Engineer: The target is an ArsR family transcriptional regulator from Haloprofundus: MNGPTATNSPEATELDADEWNELFDALAVDRRRTVLLELVERGAPLSVDALAEAVFERHGPGADAPHAESTAGIECLRIELYHVDLPKLAAADLVAFDEETQRASATERTAASAELLDGLR

The starting antibody Fv is: VH: EVQLVESGGVVVQPGGSLRLSCAASGFTFSSYLMSWVRQAPGKGLEWVSLISDTSSFIYYADSVKGRFTISRDNSKNSLYLQMSSLRAEDTALYYCASVKDSGVGGSGQYMDVWGKGTTVTVSS VL: DIQMTQSPSSLSASVGDRVTITCQASQVIRKRLNWYQQKPGKAPKLLIYDASKLHTGVPSRFSGSGSGTDFTFTISSLQPEDIATYYCQQLYVTPFTFGPGTKVDIK

Where do they meet?

Analyst: VL faces a charged helix bearing Glu38, Glu41 and Arg42. VH covers strand residues including Asp98, Arg103 and Ser105, and both chains reach the Gly43–Pro45 loop. Antibody residues are labelled VH or VL and numbered sequentially along each chain; all others are the target's. Structures and binding outcomes alike are computed, not measured.

Engineer: VH Phe57 lies against Pro45, Ala96 and Arg103 through Ser105. What does VH F57W do?

Analyst: Predicted binding is greatly reduced, and the complex has no reliable pose. The larger indole may not fit this patch. Unless a mutant comes out ahead, the parent sequence stays.

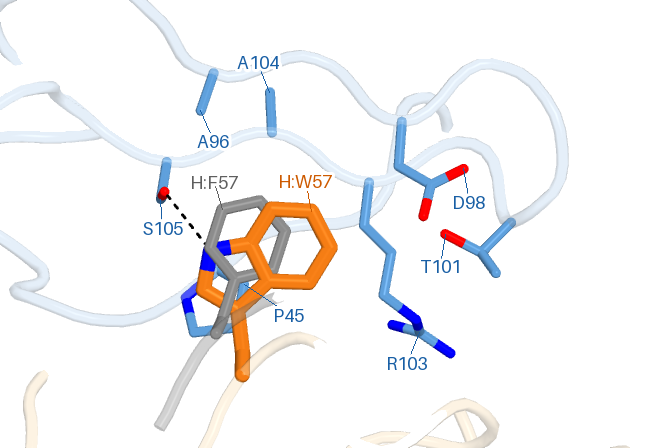
VH F57W near Pro45, Ala96 and Arg103, with the old side chain gray, the new one orange and target residues blue. Only one of the repeated predictions is pictured each time, with dashes for its possible hydrogen bonds; the discussion ignores those that don't recur across predictions.

Engineer: What about VH G105T with VH Q109N? The glycine grazes Asp49, Ala50 and Glu53, the glutamine Pro45 and Arg103.

Analyst: This mutant is predicted to bind more weakly. Its placement is uncertain, so contacts cannot explain the loss or assign it to either mutation.

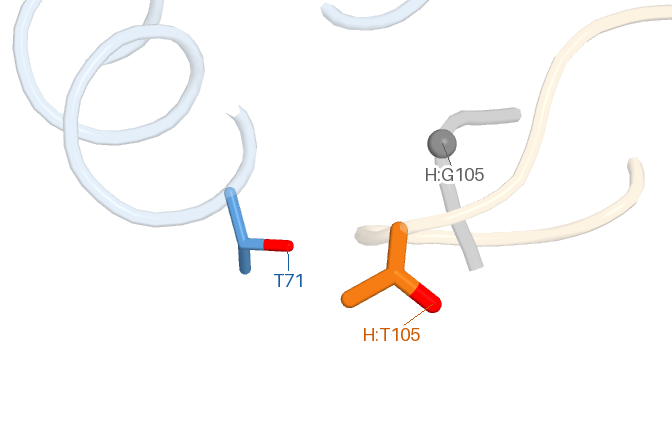
VH G105T beside Thr71.

Engineer: And VH G105K alone, replacing that same lightly engaged glycine?

Analyst: Predicted binding is essentially unchanged. Lysine only brushes Glu53 and Thr71, forming no salt bridge. Apparently a side chain can fit here without contributing much.

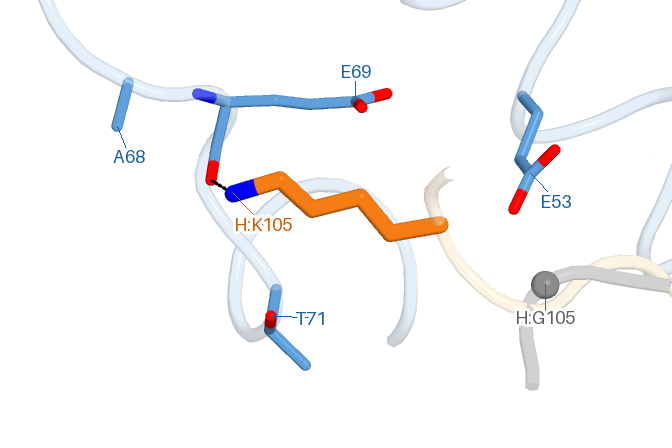
VH G105K with Glu53, Glu69 and Thr71.

Engineer: Back at the ring over Pro45 and the strands, how does VH F57L fare?

Analyst: It comes out far behind in the prediction, with no dependable pose. Since larger and smaller hydrophobic replacements both lose, the patch probably suits phenylalanine's size and flat shape.

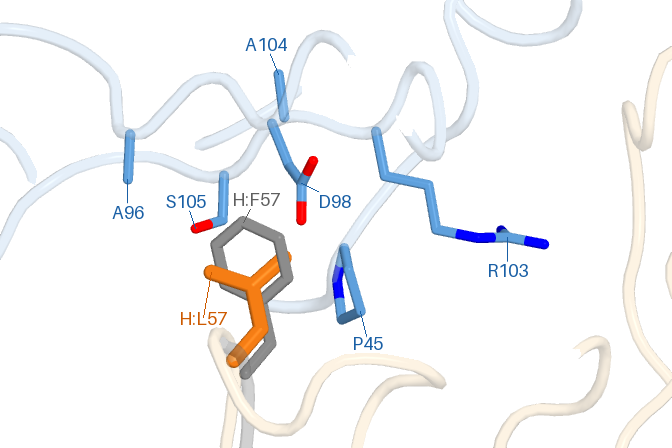
VH F57L with Pro45, Ala96 and Arg103.

Engineer: VL Arg32 sits near the similarly charged Arg42. What happens with VL R32Q?

Analyst: The modelled interaction gets much stronger, and this becomes the parent sequence. Neutral glutamine rests against Arg42, probably relieving repulsion. Elsewhere, VH Leu50 now meets Pro45 and VH Gln109 hydrogen-bonds to that proline's backbone, while VH Ser107 releases Glu53.

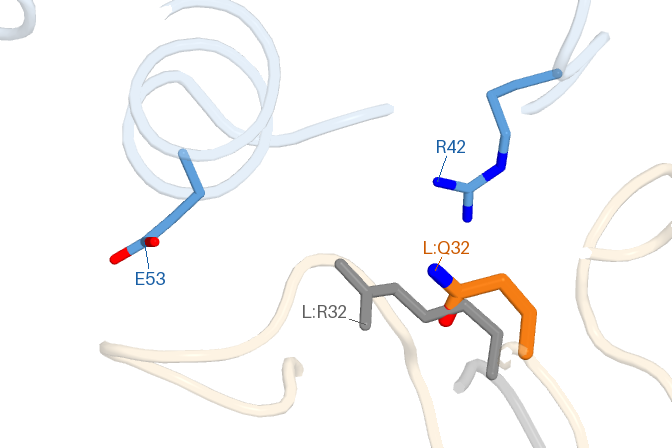
VL R32Q with Arg42 and Glu53.

Engineer: VH Ser107 now touches Ala50 and makes a backbone hydrogen bond to Arg42. What if VH S107W accompanies VL Q32E, at the glutamine against Arg42?

Analyst: Predicted binding is reduced. Tryptophan spreads across Ala50, Glu53, Ala54 and Glu57, and glutamate forms a salt bridge with Arg42, but the backbone hydrogen bond disappears. That loss, or the cost of burying a charge, may outweigh the gains; neither mutation is isolated.

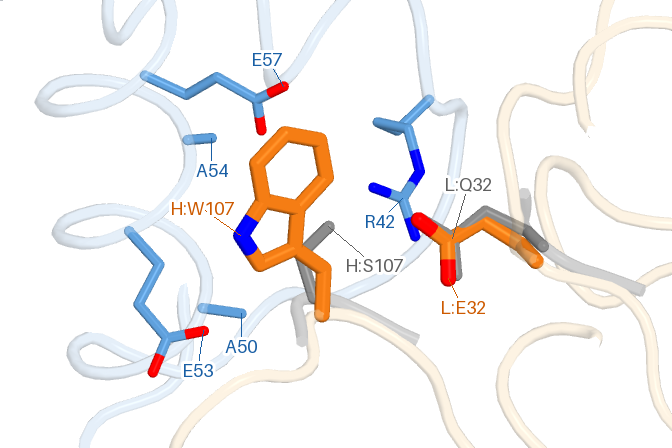
VH S107W and VL Q32E with Arg42, Ala50, Glu53 and Glu57.

Engineer: Suppose VL Q32M alone replaces the glutamine lying on Arg42?

Analyst: The prediction is about level. Methionine also lies against Arg42, suggesting that removing the positive charge matters more than having an amide.

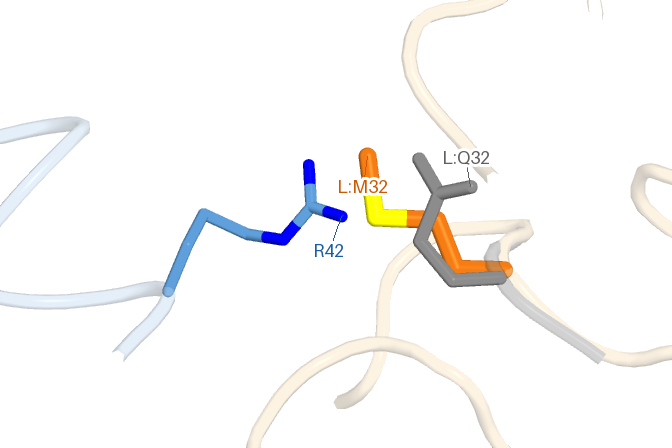
VL Q32M beside Arg42.

Engineer: VH Leu33 leans on Arg103. How about VH L33N?

Analyst: That is computed to be strongly unfavorable, and no trustworthy pose emerges. Polar asparagine plausibly loses the nonpolar support that leucine gives the long arginine side chain.

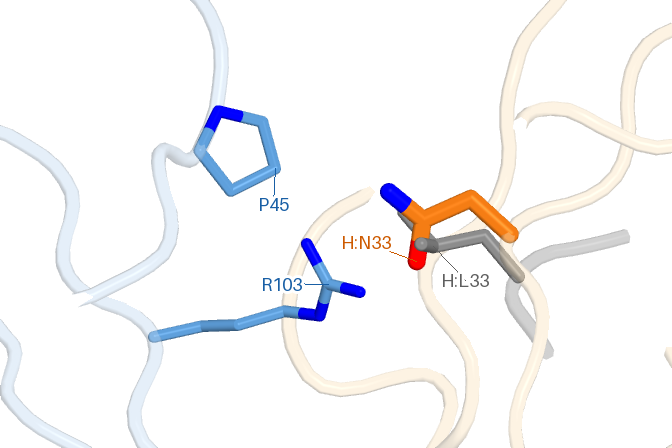
VH L33N with Pro45 and Arg103.

Engineer: VH Asp53 touches Thr101 and forms a salt bridge with Arg103. What follows from VH D53E?

Analyst: Predicted binding is improved, so the mutation joins the parent sequence. The partners and salt bridge are the same. Glutamate's extra methylene may let the charges meet with less strain.

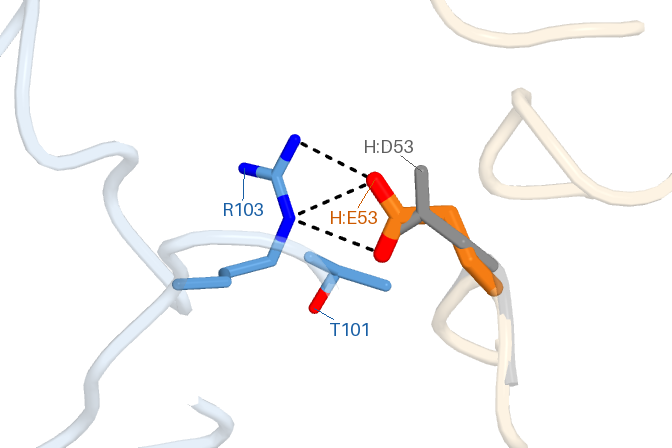
VH D53E with Thr101 and Arg103.

Engineer: VH Ser56 hydrogen-bonds to Asp98, and VH Asp101 pairs with Arg103. What about VH S56K plus VH D101Y?

Analyst: The modelled interaction gets much weaker. Lysine still touches Asp98 but bonds to the Phe97 backbone instead. Tyrosine lies on Arg103 and bonds to the Pro45 backbone, which VH Gln109 releases. VH Gly105 also loses a hydrogen bond to target Glu53, and VL Gln32 its packing against Arg42. The missing salt bridge is a likely cost, though either mutation could contribute.

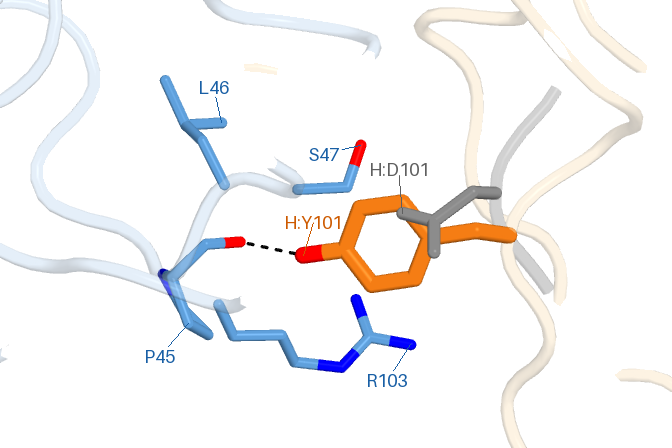
VH D101Y with Pro45, Ser47 and Arg103.

Engineer: And VH D101P alone, at that aspartate paired with Arg103?

Analyst: It is predicted to bind far more weakly. Proline makes no lasting target contact, and VL Leu91 loses a backbone hydrogen bond to Arg42. Both replacements remove the carboxylate, which points to the salt bridge, although proline may also distort the loop.

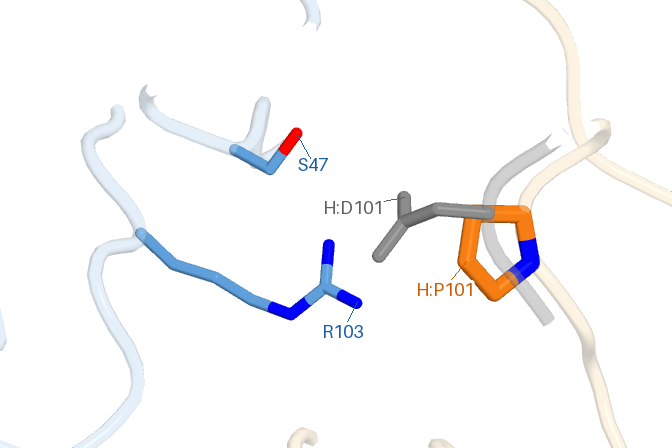
VH D101P with Ser47 and Arg103.

Engineer: VH Gln109 bonds to the Pro45 backbone, while VL Val93 touches Arg42 and Gly43. How do VH Q109F and VL V93A fare together?

Analyst: They come out ahead in the prediction, and both enter the parent sequence. Phenylalanine covers Pro45 and Leu46, and alanine stays against Arg42. VL Thr94 gains a backbone-to-backbone hydrogen bond with Arg42 and settles onto Gly43. Meanwhile, VL Arg30 loses its salt bridge to Glu41, and VL Gln32 and VL Leu91 loosen from Arg42. Added nonpolar packing or a closer VL loop could be responsible; the credit cannot be divided.

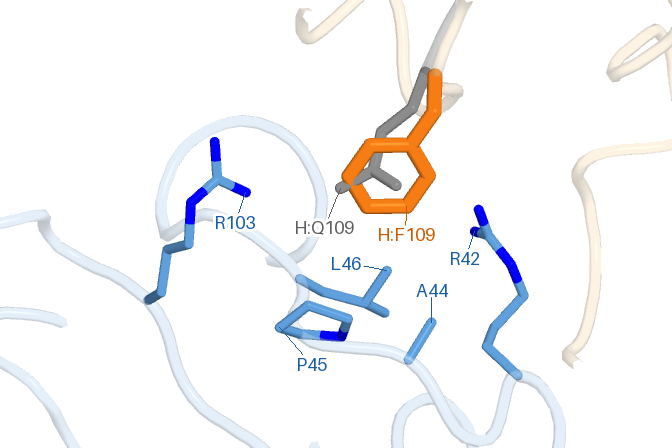
VH Q109F with Ala44, Pro45 and Leu46.

Engineer: What about VH Y59F with VL R30P? The tyrosine covers Gly43 through Pro45 and hydrogen-bonds to Ser105. The arginine pairs with Glu38 but sits near Arg42 and Arg58.

Analyst: Predicted binding hardly moves. Phenylalanine keeps the loop packing without the hydrogen bond, and proline has no persistent contact. The hydroxyl may be dispensable and the arginine's attraction offset by repulsion, or the mutations may compensate for each other.

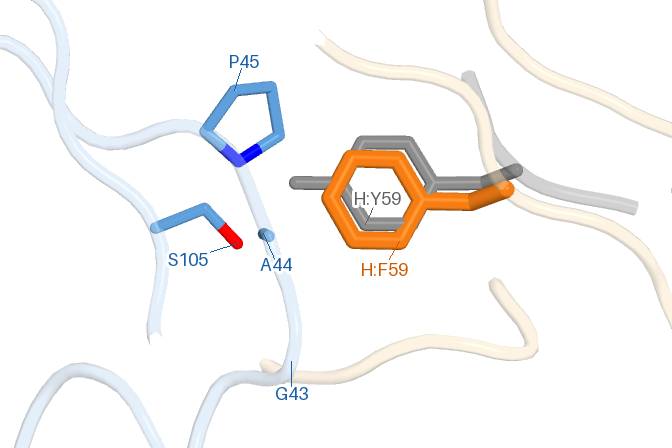
VH Y59F with Gly43, Ala44, Pro45 and Ser105.

Engineer: VH Leu33 still rests on Arg103, and VH Gly105 skims target Glu53. What do VH L33E and VH G105I give?

Analyst: The pair is computed to be unfavorable. Glutamate adds a salt bridge to Arg103, while isoleucine just grazes Glu53 and Ile74. With VH Glu53 and VH Asp101 already around Arg103, another acid may crowd negative charges where leucine fits better. Isoleucine could share the blame.

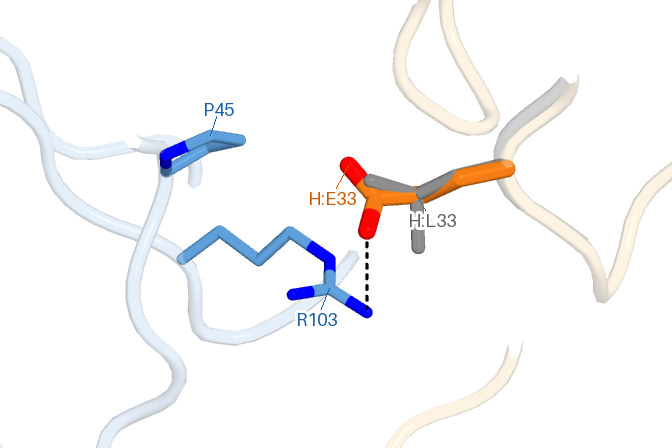
VH L33E with Pro45 and Arg103.

Engineer: VL Gln32 only brushes Arg42 in this parent sequence. What does VL Q32M do here?

Analyst: The modelled interaction stays about as strong. Methionine restores packing against Arg42, but that contact seems to add little.

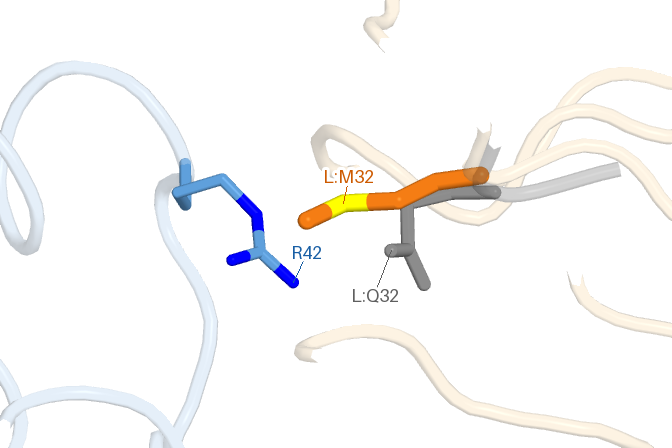
VL Q32M next to Arg42.

Engineer: VL Leu91 scarcely reaches Arg42. What about VL L91G?

Analyst: It is computed to be roughly neutral. Glycine remains marginal to Arg42, and VH Phe109 gains contact with Ala44. The leucine side chain apparently contributes little to the interface.

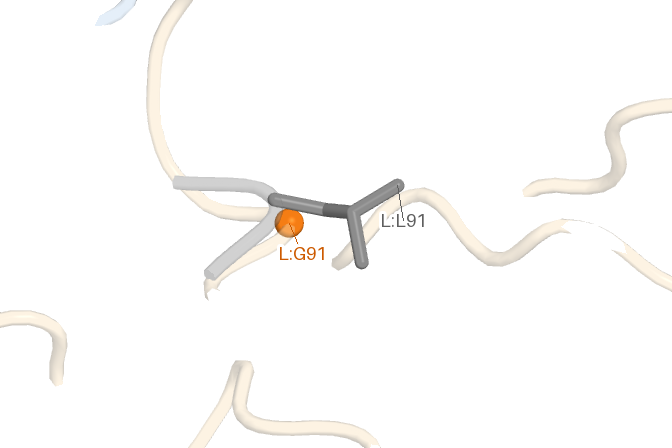
Close-up of VL L91G.

Engineer: And VH S107G, at the serine that touches Ala50 and bonds through its backbone to Arg42?

Analyst: Predicted binding is effectively unchanged. Glycine gives up the Ala50 contact but keeps the hydrogen bond, suggesting that the backbone does the work here.

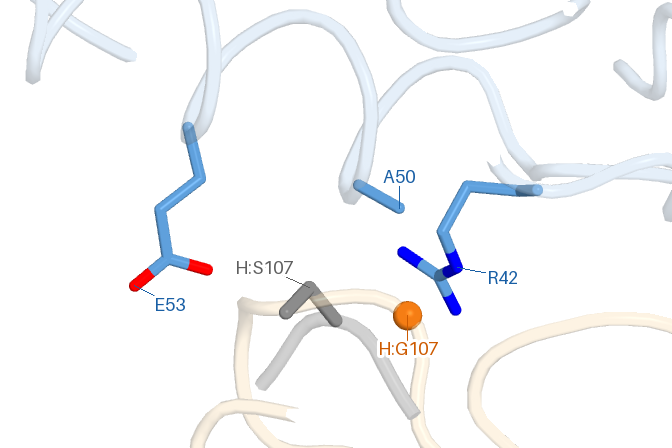
VH S107G with target Arg42, Ala50 and Glu53.

Engineer: Which sequence is best overall?

Analyst: The one carrying VH D53E, VH Q109F, VL R32Q and VL V93A. Its interface is confidently modelled, and it is predicted to bind much more tightly than the start: VH: EVQLVESGGVVVQPGGSLRLSCAASGFTFSSYLMSWVRQAPGKGLEWVSLISETSSFIYYADSVKGRFTISRDNSKNSLYLQMSSLRAEDTALYYCASVKDSGVGGSGFYMDVWGKGTTVTVSS VL: DIQMTQSPSSLSASVGDRVTITCQASQVIRKQLNWYQQKPGKAPKLLIYDASKLHTGVPSRFSGSGSGTDFTFTISSLQPEDIATYYCQQLYATPFTFGPGTKVDIK

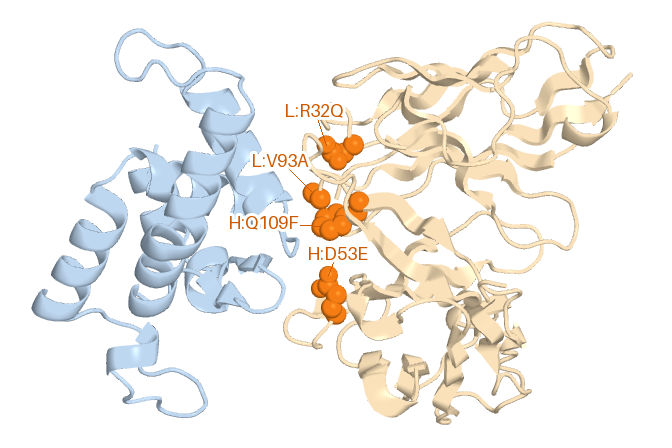
The whole final complex, with the target pale blue, the antibody pale orange and side chains differing from the start as orange spheres.

Engineer: What does this target want from a binder?

Analyst: The predictions favor surrounding Arg103 with the acids VH Glu53 and VH Asp101 and the nonpolar VH Leu33. They favor phenylalanine at VH 57, between Pro45 and the strands, with VH Thr54 and VH Ser56 offering hydrogen bonds to Asp98 nearby. An aromatic VH 109 over Pro45 and Leu46 is favored in combination with a small VL 93. Near Arg42, held by VL Tyr92 and backbone hydrogen bonds, they prefer neutral glutamine or methionine at VL 32.

They argue against arginine at VL 32, resizing VH Phe57, making VH 33 polar or removing the acid at VH 101. An extra salt bridge or broader contact does not by itself ensure tighter predicted binding.